Side-chain swaps in an antibody against an ArsR-family regulator

A tryptophan on a short strand marks this site, with an arginine-bearing strand on one side and helices on the other. The target is an ArsR-family transcriptional regulator from Pseudonocardiaceae, possibly a single domain of it, and the binder is an antibody Fv. All structures and binding effects here are computed predictions, with no experimental measurement behind them.

Target sequence: MATSGRTDVAPVRAVRTLESDEHAAQLFKALADPVRIRLVRLVRTAANGEECFCGLSTEFDMPQPSLSHHLSVLVKAGVLSRERRGTWSWYRVCPEAWQALSAILEPGGLLVRRPATEPDSCR

Starting Fv: VH: EVQLVESGGGLVQPGGSLRLSCAASGFTIGVYLMNWVRQAPGKGLEWVSYIDSQYGDIYYADSVKGRFTISRDNAKNSLYLQMNSLRAEDTAVYYCARLDLSKKPNGEIFNKMYWGQGTLVTVSS VL: DIVMTQSPLSLPVTPGEPASISCRSSQSLLLSKGLQLLDWYLQKPGQSPQLLIYLASKRDSGVPDRFSGSGSGTDFTLKISRVEAEDVGVYYCMQSADFITFGQGTRLEIK

In silico complex, binder last:
Amino acid sequence: MATSGRTDVAPVRAVRTLESDEHAAQLFKALADPVRIRLVRLVRTAANGEECFCGLSTEFDMPQPSLSHHLSVLVKAGVLSRERRGTWSWYRVCPEAWQALSAILEPGGLLVRRPATEPDSCR
Amino acid sequence: EVQLVESGGGLVQPGGSLRLSCAASGFTIGVYLMNWVRQAPGKGLEWVSYIDSQYGDIYYADSVKGRFTISRDNAKNSLYLQMNSLRAEDTAVYYCARLDLSKKPNGEIFNKMYWGQGTLVTVSS
Amino acid sequence: DIVMTQSPLSLPVTPGEPASISCRSSQSLLLSKGLQLLDWYLQKPGQSPQLLIYLASKRDSGVPDRFSGSGSGTDFTLKISRVEAEDVGVYYCMQSADFITFGQGTRLEIK
């Protein structure tokens, strides 16, 4: 009888990269900016793991439209979540985005060869 | 220079409709929290509605919910208020307003509402 | 919904004397980073509202130093150290912490 891995071996590692190339690209594009990296860090380290637009605006010397644009890029990519609380939006880091990035970047993932090992699984 | 110019006010009968416009200049309307605030003759200020530029969140005061619709046209840099089923108590000067939380050049944070001159809506038989 | 309550609603003042206006909110207006989202506006006769004090205590550009704001949380005060004739109008406190609401207004008049 086939193992739990089945006799028809679908490429399990390819299946582990369930996200399209487009989704991976969206995640990397969202994080490929020093302002957005800093925004994620500020939100992650804020009290209770969340920060309002009001608090974030005190940390950057830039116009409100520029900061708002950076936050919207992170929200659309799923890196941050946004909750409107009356006048101001509040942001939290989405762990699902980091799980997806980890899956893309782990050995055997979408973008990383498994380290060279002897073919011991065949020996 | 931030400028907001309201138009479209006038005399209308109860149950009628009217559309207010607000032309913005000196900034891009689509990236700010835009508001309508009204003031009945001899009375205080009452917030009516806002639209969040980035996410499209829209909120209304209970007194106008279901009757008024806020919208914007980014290509025309304009804010609108469609008012339906008008009542006598909707008689007021209607202000277009931008709420701005930002840094001054000296690094100090400020919070400021920018107001237009207002447009008068009179609902009367 | 945050209710804003001003007192007094009518404030006749002799020129040169001080004036004080109270504003109370039904909920704290303190947000992140110590921001007190309470502002004071003056509406002079026939004009749109003009900002006087923002973030509870900071004067807007061009506002005379006879105007001062204080308070925190739910209790706020606007003071005018020496009222002048040009100060006539209706004063509003406004909160922007949770939606936007105004106090009822305080009409300041010279007697």
């Amino acid at each position: 009888m086939a193992t739990s891995g089945r006799t028809d071996v679908a490429p399990v590692r390819a299946v582990r990269t369930l996200e399209s190339d487009e989704h991976a690209a969206q995640l990397f594009k969202a994080l490929a900016d020093p302002v957005r990296i800093r925004l994620v860090r500020l939100v992650r380290t804020a009290a209770n793991g969340e920060e309002c637009f009001c608090g974030l605006s005190t940390e950057f010397d830039m116009p409100q439209p520029s900061l708002s644009h950076h936050l919207s890029v992170l929200v659309k990519a799923g890196v941050l979540s946004r909750e409107r609380r009356g006048t101001w939006s509040w942001y939290r880091v989405c762990p699902e985005a980091w799980q997806a990035l980890s899956a893309i970047l782990e050995p055997g993932g979408l973008l990383v060869r498994r380290p060279a090992t002897e073919p011991d699984s065949c020996r | 220079e931030v400028q907001l110019v309201e138009s479209g006010g006038g005399l209308v009968q109860p149950g009628g409709s009217l559309r207010l416009s607000c032309a913005a200049s000196g900034f891009t309307i689509g990236v700010y929290l835009m508001n309508w605030v009204r003031q009945a003759p001899g009375k205080g200020l009452e917030w009516v509605s806002y639209i969040d530029s980035q996410y499209g969140d829209i909120y209304y005061a209970d007194s106008v919910k279901g009757r008024f619709t806020i919208s914007r046209d980014n290509a025309k840099n304009s804010l609108y208020l469609q008012m339906n089923s008008l009542r006598a108590e909707d008689t007021a000067v209607y202000y277009c307003a931008r709420l701005d939380l930002s840094k001054k050049p000296n690094g100090e944070i400020f919070n400021k509402m920018y107001w237009g001159q207002g447009t008068l809506v009179t609902v009367s038989s | 919904d945050i209710v804003m309550t001003q007192s007094p609603l009518s404030l006749p003042v002799t020129p040169g004397e001080p004036a004080s206006i109270s504003c109370r909110s039904s909920q704290s207006l303190l947000l992140s980073k110590g921001l007190q989202l309470l502002d004071w506006y003056l509406q002079k006769p026939g004009q749109s509202p003009q900002l006087l004090i923002y973030l509870a205590s900071k004067r807007d550009s061009g506002v005379p130093d006879r105007f001062s704001g204080s308070g925190s949380g739910t209790d706020f005060t606007l003071k005018i150290s020496r009222v002048e004739a040009e100060d006539v109008g209706v004063y509003y406190c406004m909160q922007s912490a949770d939606f936007i609401t105004f106090g009822q207004g305080t009409r300041l008049e010279i007697k």

Antibody residues are labelled heavy or light and numbered sequentially along each chain; unlabelled residues are the target's. Each round is compared with the baseline, the best design so far.

Round 1. After heavy Leu101 to Lys in CDR-H3, predicted affinity is lower. The leucine rests against Cys54 and Trp88, with a backbone hydrogen bond to Gln64. The lysine variant has no reliable pose, so its contacts are unknown, but a charge plausibly suits this nonpolar patch poorly. The baseline stands.

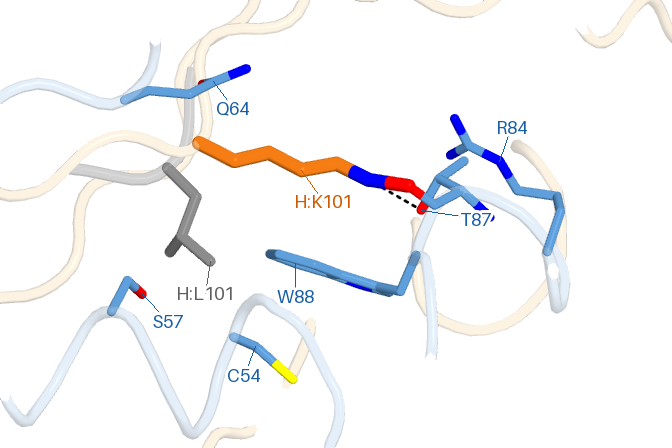
Heavy Leu101 to Lys near Cys54, Gln64 and Trp88, with the old side chain gray, the new one orange and target residues blue. The close-ups each come from a single predicted structure, whose polar contacts are dashed; the text counts only contacts that most of the models share.

Round 2. The variant with heavy Gln54 to Ser and light Phe99 to Trp maintains its predicted affinity. In CDR-H2, the serine gives up glutamine's hydrogen bond to Ser68. In CDR-L3, the tryptophan keeps phenylalanine's contacts with Gly86 and Thr87 and also reaches Arg84. Loss and gain may cancel, and neither swap is kept.

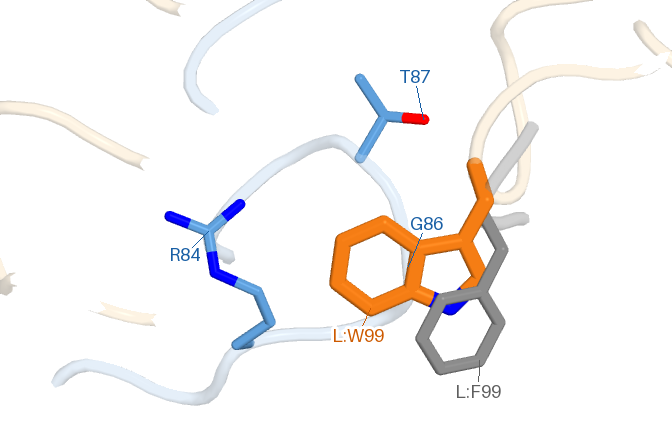
Light Phe99 to Trp beside Arg84, Gly86 and Thr87.

Round 3. With heavy Asn111 to His and light Leu37 to Phe, computed affinity is higher than the baseline's. In CDR-H3, histidine packs against Trp88, which asparagine only grazed. In CDR-L1, phenylalanine keeps the Trp88 contact and adds Cys54. Enclosing the tryptophan with rings seems to outweigh a lost salt bridge between light Lys33 and Glu51. Both swaps join the baseline.

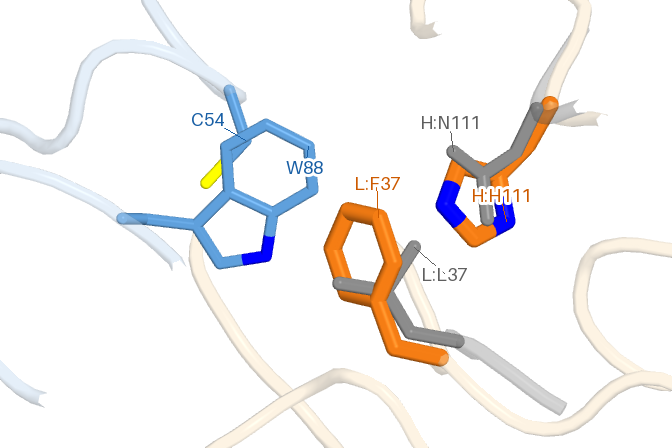
Light Leu37 to Phe and heavy Asn111 to His, with Cys54 and Trp88.

Round 4. After light Phe37 back to Leu and light Ala97 to Asn, predicted affinity is lower. The leucine does not reach Cys54, and heavy His111 loses its packing on Trp88. In CDR-L3, asparagine skims the target much as alanine did. The two rings may support each other, though the asparagine could share the blame. Both swaps are dropped.

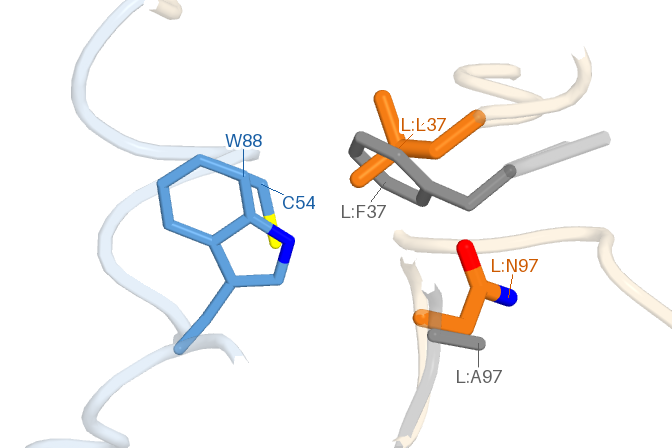
Light Phe37 to Leu and light Ala97 to Asn, with Cys54 and Trp88.

Round 5. The variant with heavy Leu101 to Met and heavy Lys103 to Phe shows decreased predicted affinity. Of leucine's contacts with Phe53, Cys54, Gln64 and Trp88, methionine retains only Trp88. Phenylalanine leaves lysine's place by Phe60 for Cys54, Ser57, Thr58 and Trp88. CDR-H3 appears to rearrange, and the new packing evidently does not compensate. The baseline stays.

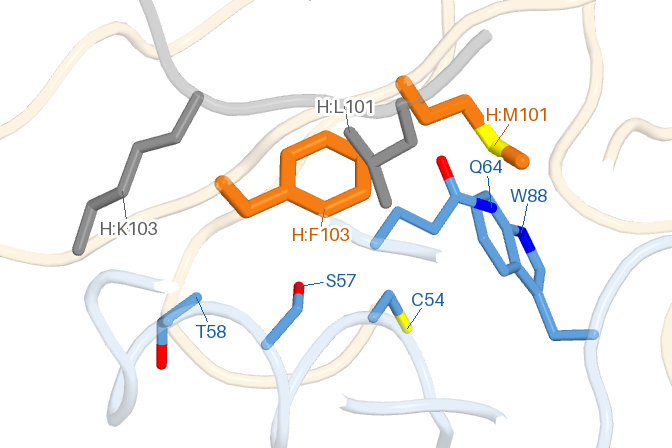
Heavy Leu101 to Met and heavy Lys103 to Phe near Cys54, Thr58 and Trp88, with the old binder laid onto the new pose.

Round 6. Heavy Leu101 to Glu gives lower computed affinity than the baseline. Glutamate preserves the backbone bond to Gln64 and touches Trp88, but loses Phe53 and Cys54. Either charge now fares poorly here, suggesting that nonpolar fit is what counts. Leucine stays.

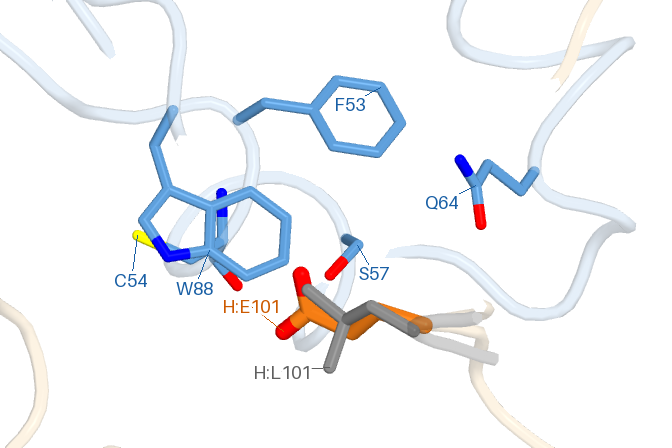
Heavy Leu101 to Glu among Phe53, Cys54, Gln64 and Trp88.

Round 7. After heavy Tyr55 to Phe and light Leu31 to Asp, predicted affinity is far lower. The CDR-H2 tyrosine lies against Ser72 and Arg82, and the CDR-L1 leucine against Cys54. No dependable pose emerges for the variant. Removing the hydroxyl, putting a charge beside Cys54, or both could be responsible. Neither swap is kept.

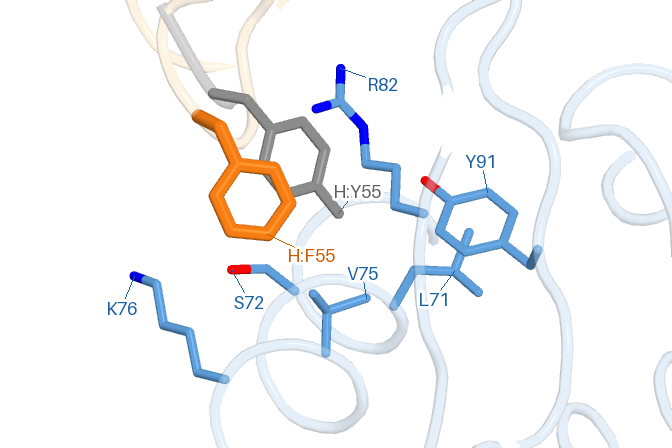
Heavy Tyr55 to Phe near Ser72, Val75 and Arg82.

Round 8. The light Ala97 to Ser variant holds its predicted affinity. Both small side chains only brush Thr87 and Trp88, and the added hydroxyl finds no evident target partner. The baseline keeps alanine.

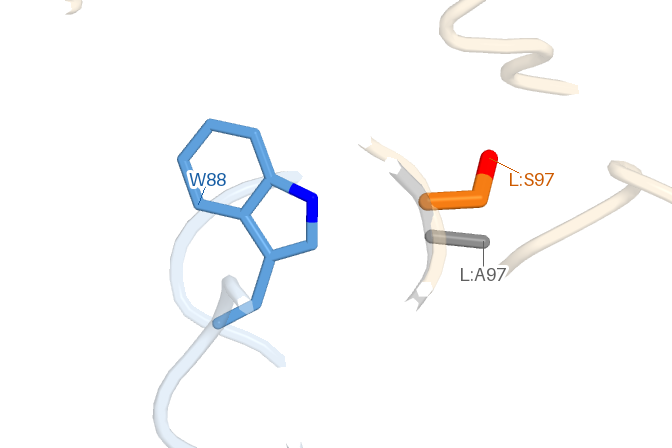
Light Ala97 to Ser beside Trp88.

Round 9. Light Ser96 to Thr, in CDR-L3, raises computed affinity above the baseline's. Both residues hydrogen-bond through their backbone to Thr87 and Trp88, so the local contacts do not explain the gain. Branched threonine may steady the loop; farther off, heavy Ser102 now packs against Gln64 and heavy Lys103 against Thr58. The swap is carried forward.

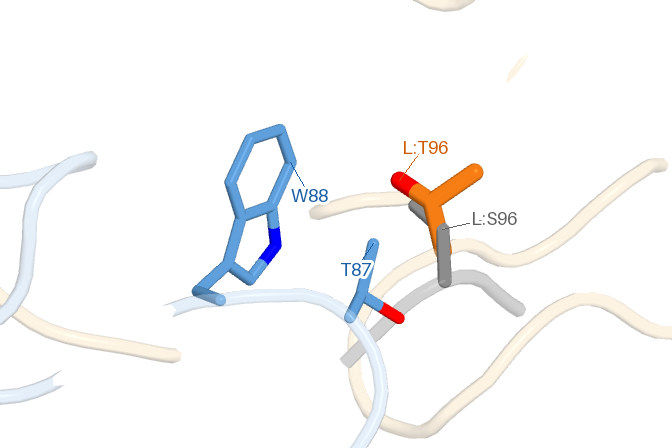
Light Ser96 to Thr beside Thr87 and Trp88.

Round 10. After heavy Asp57 to Phe and light Asp98 to Glu, predicted affinity is far lower. The CDR-H2 aspartate forms salt bridges with Arg82 and Arg84, whereas phenylalanine can lie against them but cannot balance their charge. Light position 98 stays marginal with either acid. The lost bridges are the likelier cause, although the swaps are not tested apart. Both are dropped.

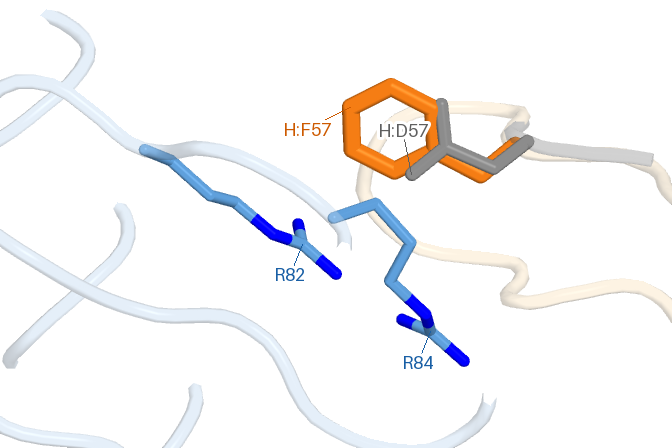
Heavy Asp57 to Phe facing Arg82 and Arg84.

Round 11. The variant with heavy Asp100 to Glu and light Ala97 to Ser shows increased predicted affinity. The CDR-H3 acid only grazes Gln64 before and after, and the serine again just brushes Thr87 and Trp88, so contacts offer no explanation. Serine alone was neutral on an earlier baseline, which hints at the glutamate or the combination. Both enter the baseline.

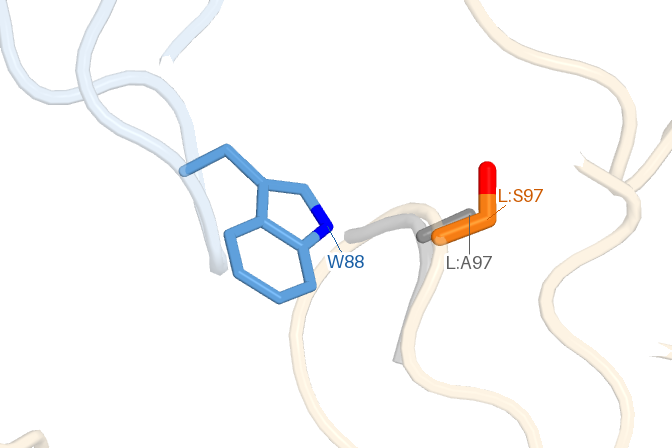
Light Ala97 to Ser, one of this round's swaps, beside Trp88.

Round 12. Heavy Tyr55 to Gly puts computed affinity far below the baseline's. The ring that covers Arg82 is gone, and glycine makes no lasting target contact. Heavy Leu101 also slips off Phe53, so the tyrosine may help seat the wider interface. It stays.

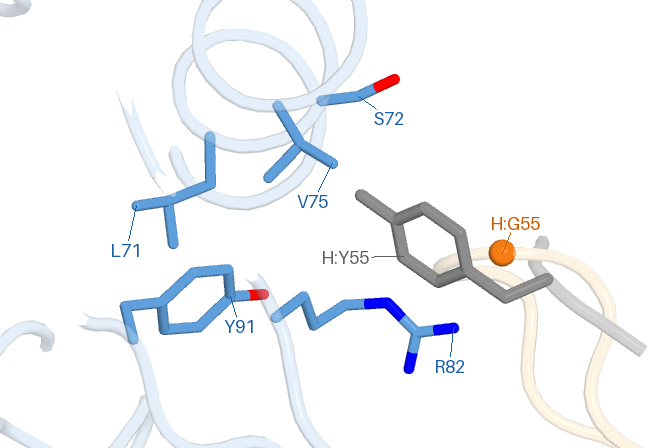
Heavy Tyr55 to Gly near Ser72, Val75 and Arg82.

Round 13. After heavy Lys103 to Met, predicted affinity is about the same. Methionine gives up lysine's salt bridge to Asp61 and hydrogen bond to the Thr58 backbone. It packs along Thr58, Phe60 and Asp61 and keeps the backbone bond with Met62, suggesting that a long, flexible side chain serves without the charge. The baseline retains lysine.

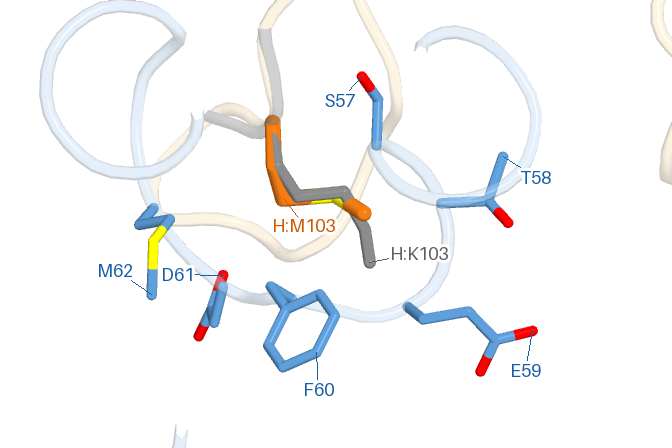
Heavy Lys103 to Met along Thr58, Phe60, Asp61 and Met62.

Round 14. The heavy Tyr55 to Arg variant's predicted affinity decreases sharply. Where tyrosine packs against Arg82, arginine brings a like charge close. Repulsion probably adds to the loss of the ring, and a new salt bridge from heavy Asp52 to Arg82 does not rescue it. The swap is discarded.

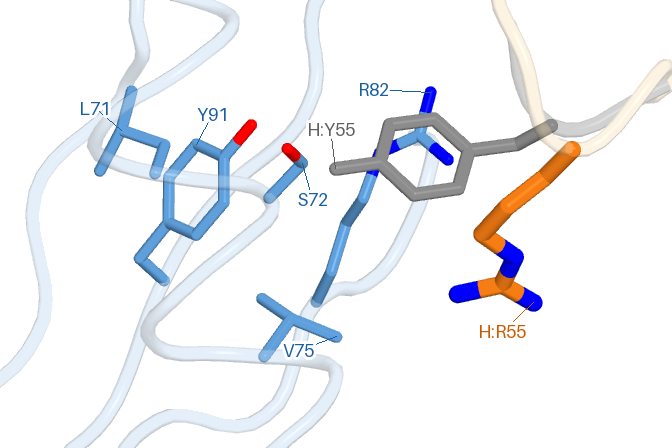
Heavy Tyr55 to Arg near Val75, Arg82 and Tyr91.

Round 15. With heavy Val31 to Thr and heavy Leu101 to His, computed affinity is far lower than the baseline's. In CDR-H1, threonine keeps Pro65 but loses valine's packing on Ser68 and backbone bond to Gln64. Histidine hydrogen-bonds to Ser57 and the Cys54 backbone but loses Phe53. Polar bonds seem a poor trade for nonpolar fit, though either swap could drive the drop. Neither is kept.

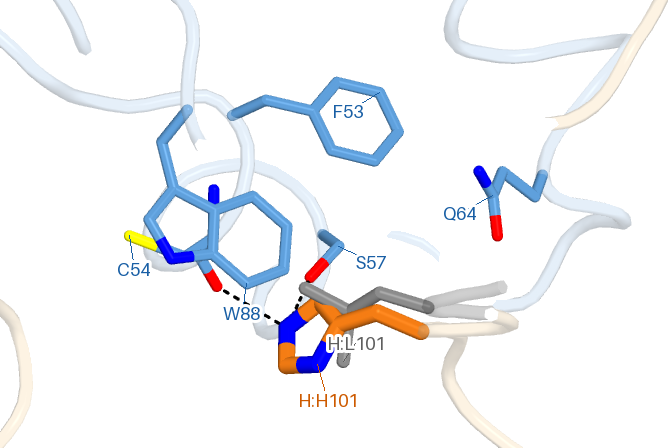
Heavy Leu101 to His among Phe53, Cys54, Ser57 and Trp88.

The best design comes from round 11 and carries heavy Glu100 and His111 with light Phe37, Thr96 and Ser97. Its predicted affinity is far above the starting design's, and its interface is modelled with confidence.

Final Fv: VH: EVQLVESGGGLVQPGGSLRLSCAASGFTIGVYLMNWVRQAPGKGLEWVSYIDSQYGDIYYADSVKGRFTISRDNAKNSLYLQMNSLRAEDTAVYYCARLELSKKPNGEIFHKMYWGQGTLVTVSS VL: DIVMTQSPLSLPVTPGEPASISCRSSQSLLLSKGLQFLDWYLQKPGQSPQLLIYLASKRDSGVPDRFSGSGSGTDFTLKISRVEAEDVGVYYCMQTSDFITFGQGTRLEIK

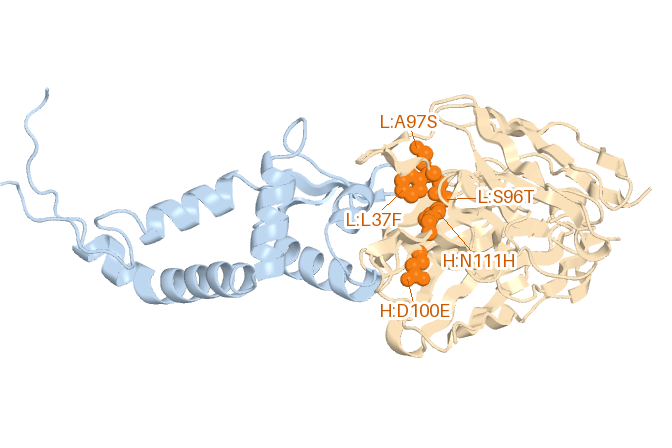
The whole final complex, with the target pale blue, the binder pale orange and side chains that differ from the start as orange spheres.

The predictions favor a binder that encloses Trp88 and the nearby Phe53 and Cys54 with uncharged packing: leucine at heavy 101, with rings at light 37 and heavy 111 as a pair. At Arg82 and Arg84 they favor acids, heavy Asp52 and Asp57, beside the ring of heavy Tyr55. Threonine is preferred at light 96, whose backbone binds Thr87 and Trp88. Heavy 103 accepts lysine or methionine, and light 97 alanine or serine.

They argue against either charge at heavy 101, and against stripping the ring from heavy 55 or putting a positive charge there. Less certainly, because those swaps came in pairs, they caution against removing the acid at heavy 57 or making heavy Val31 or light Leu31 polar.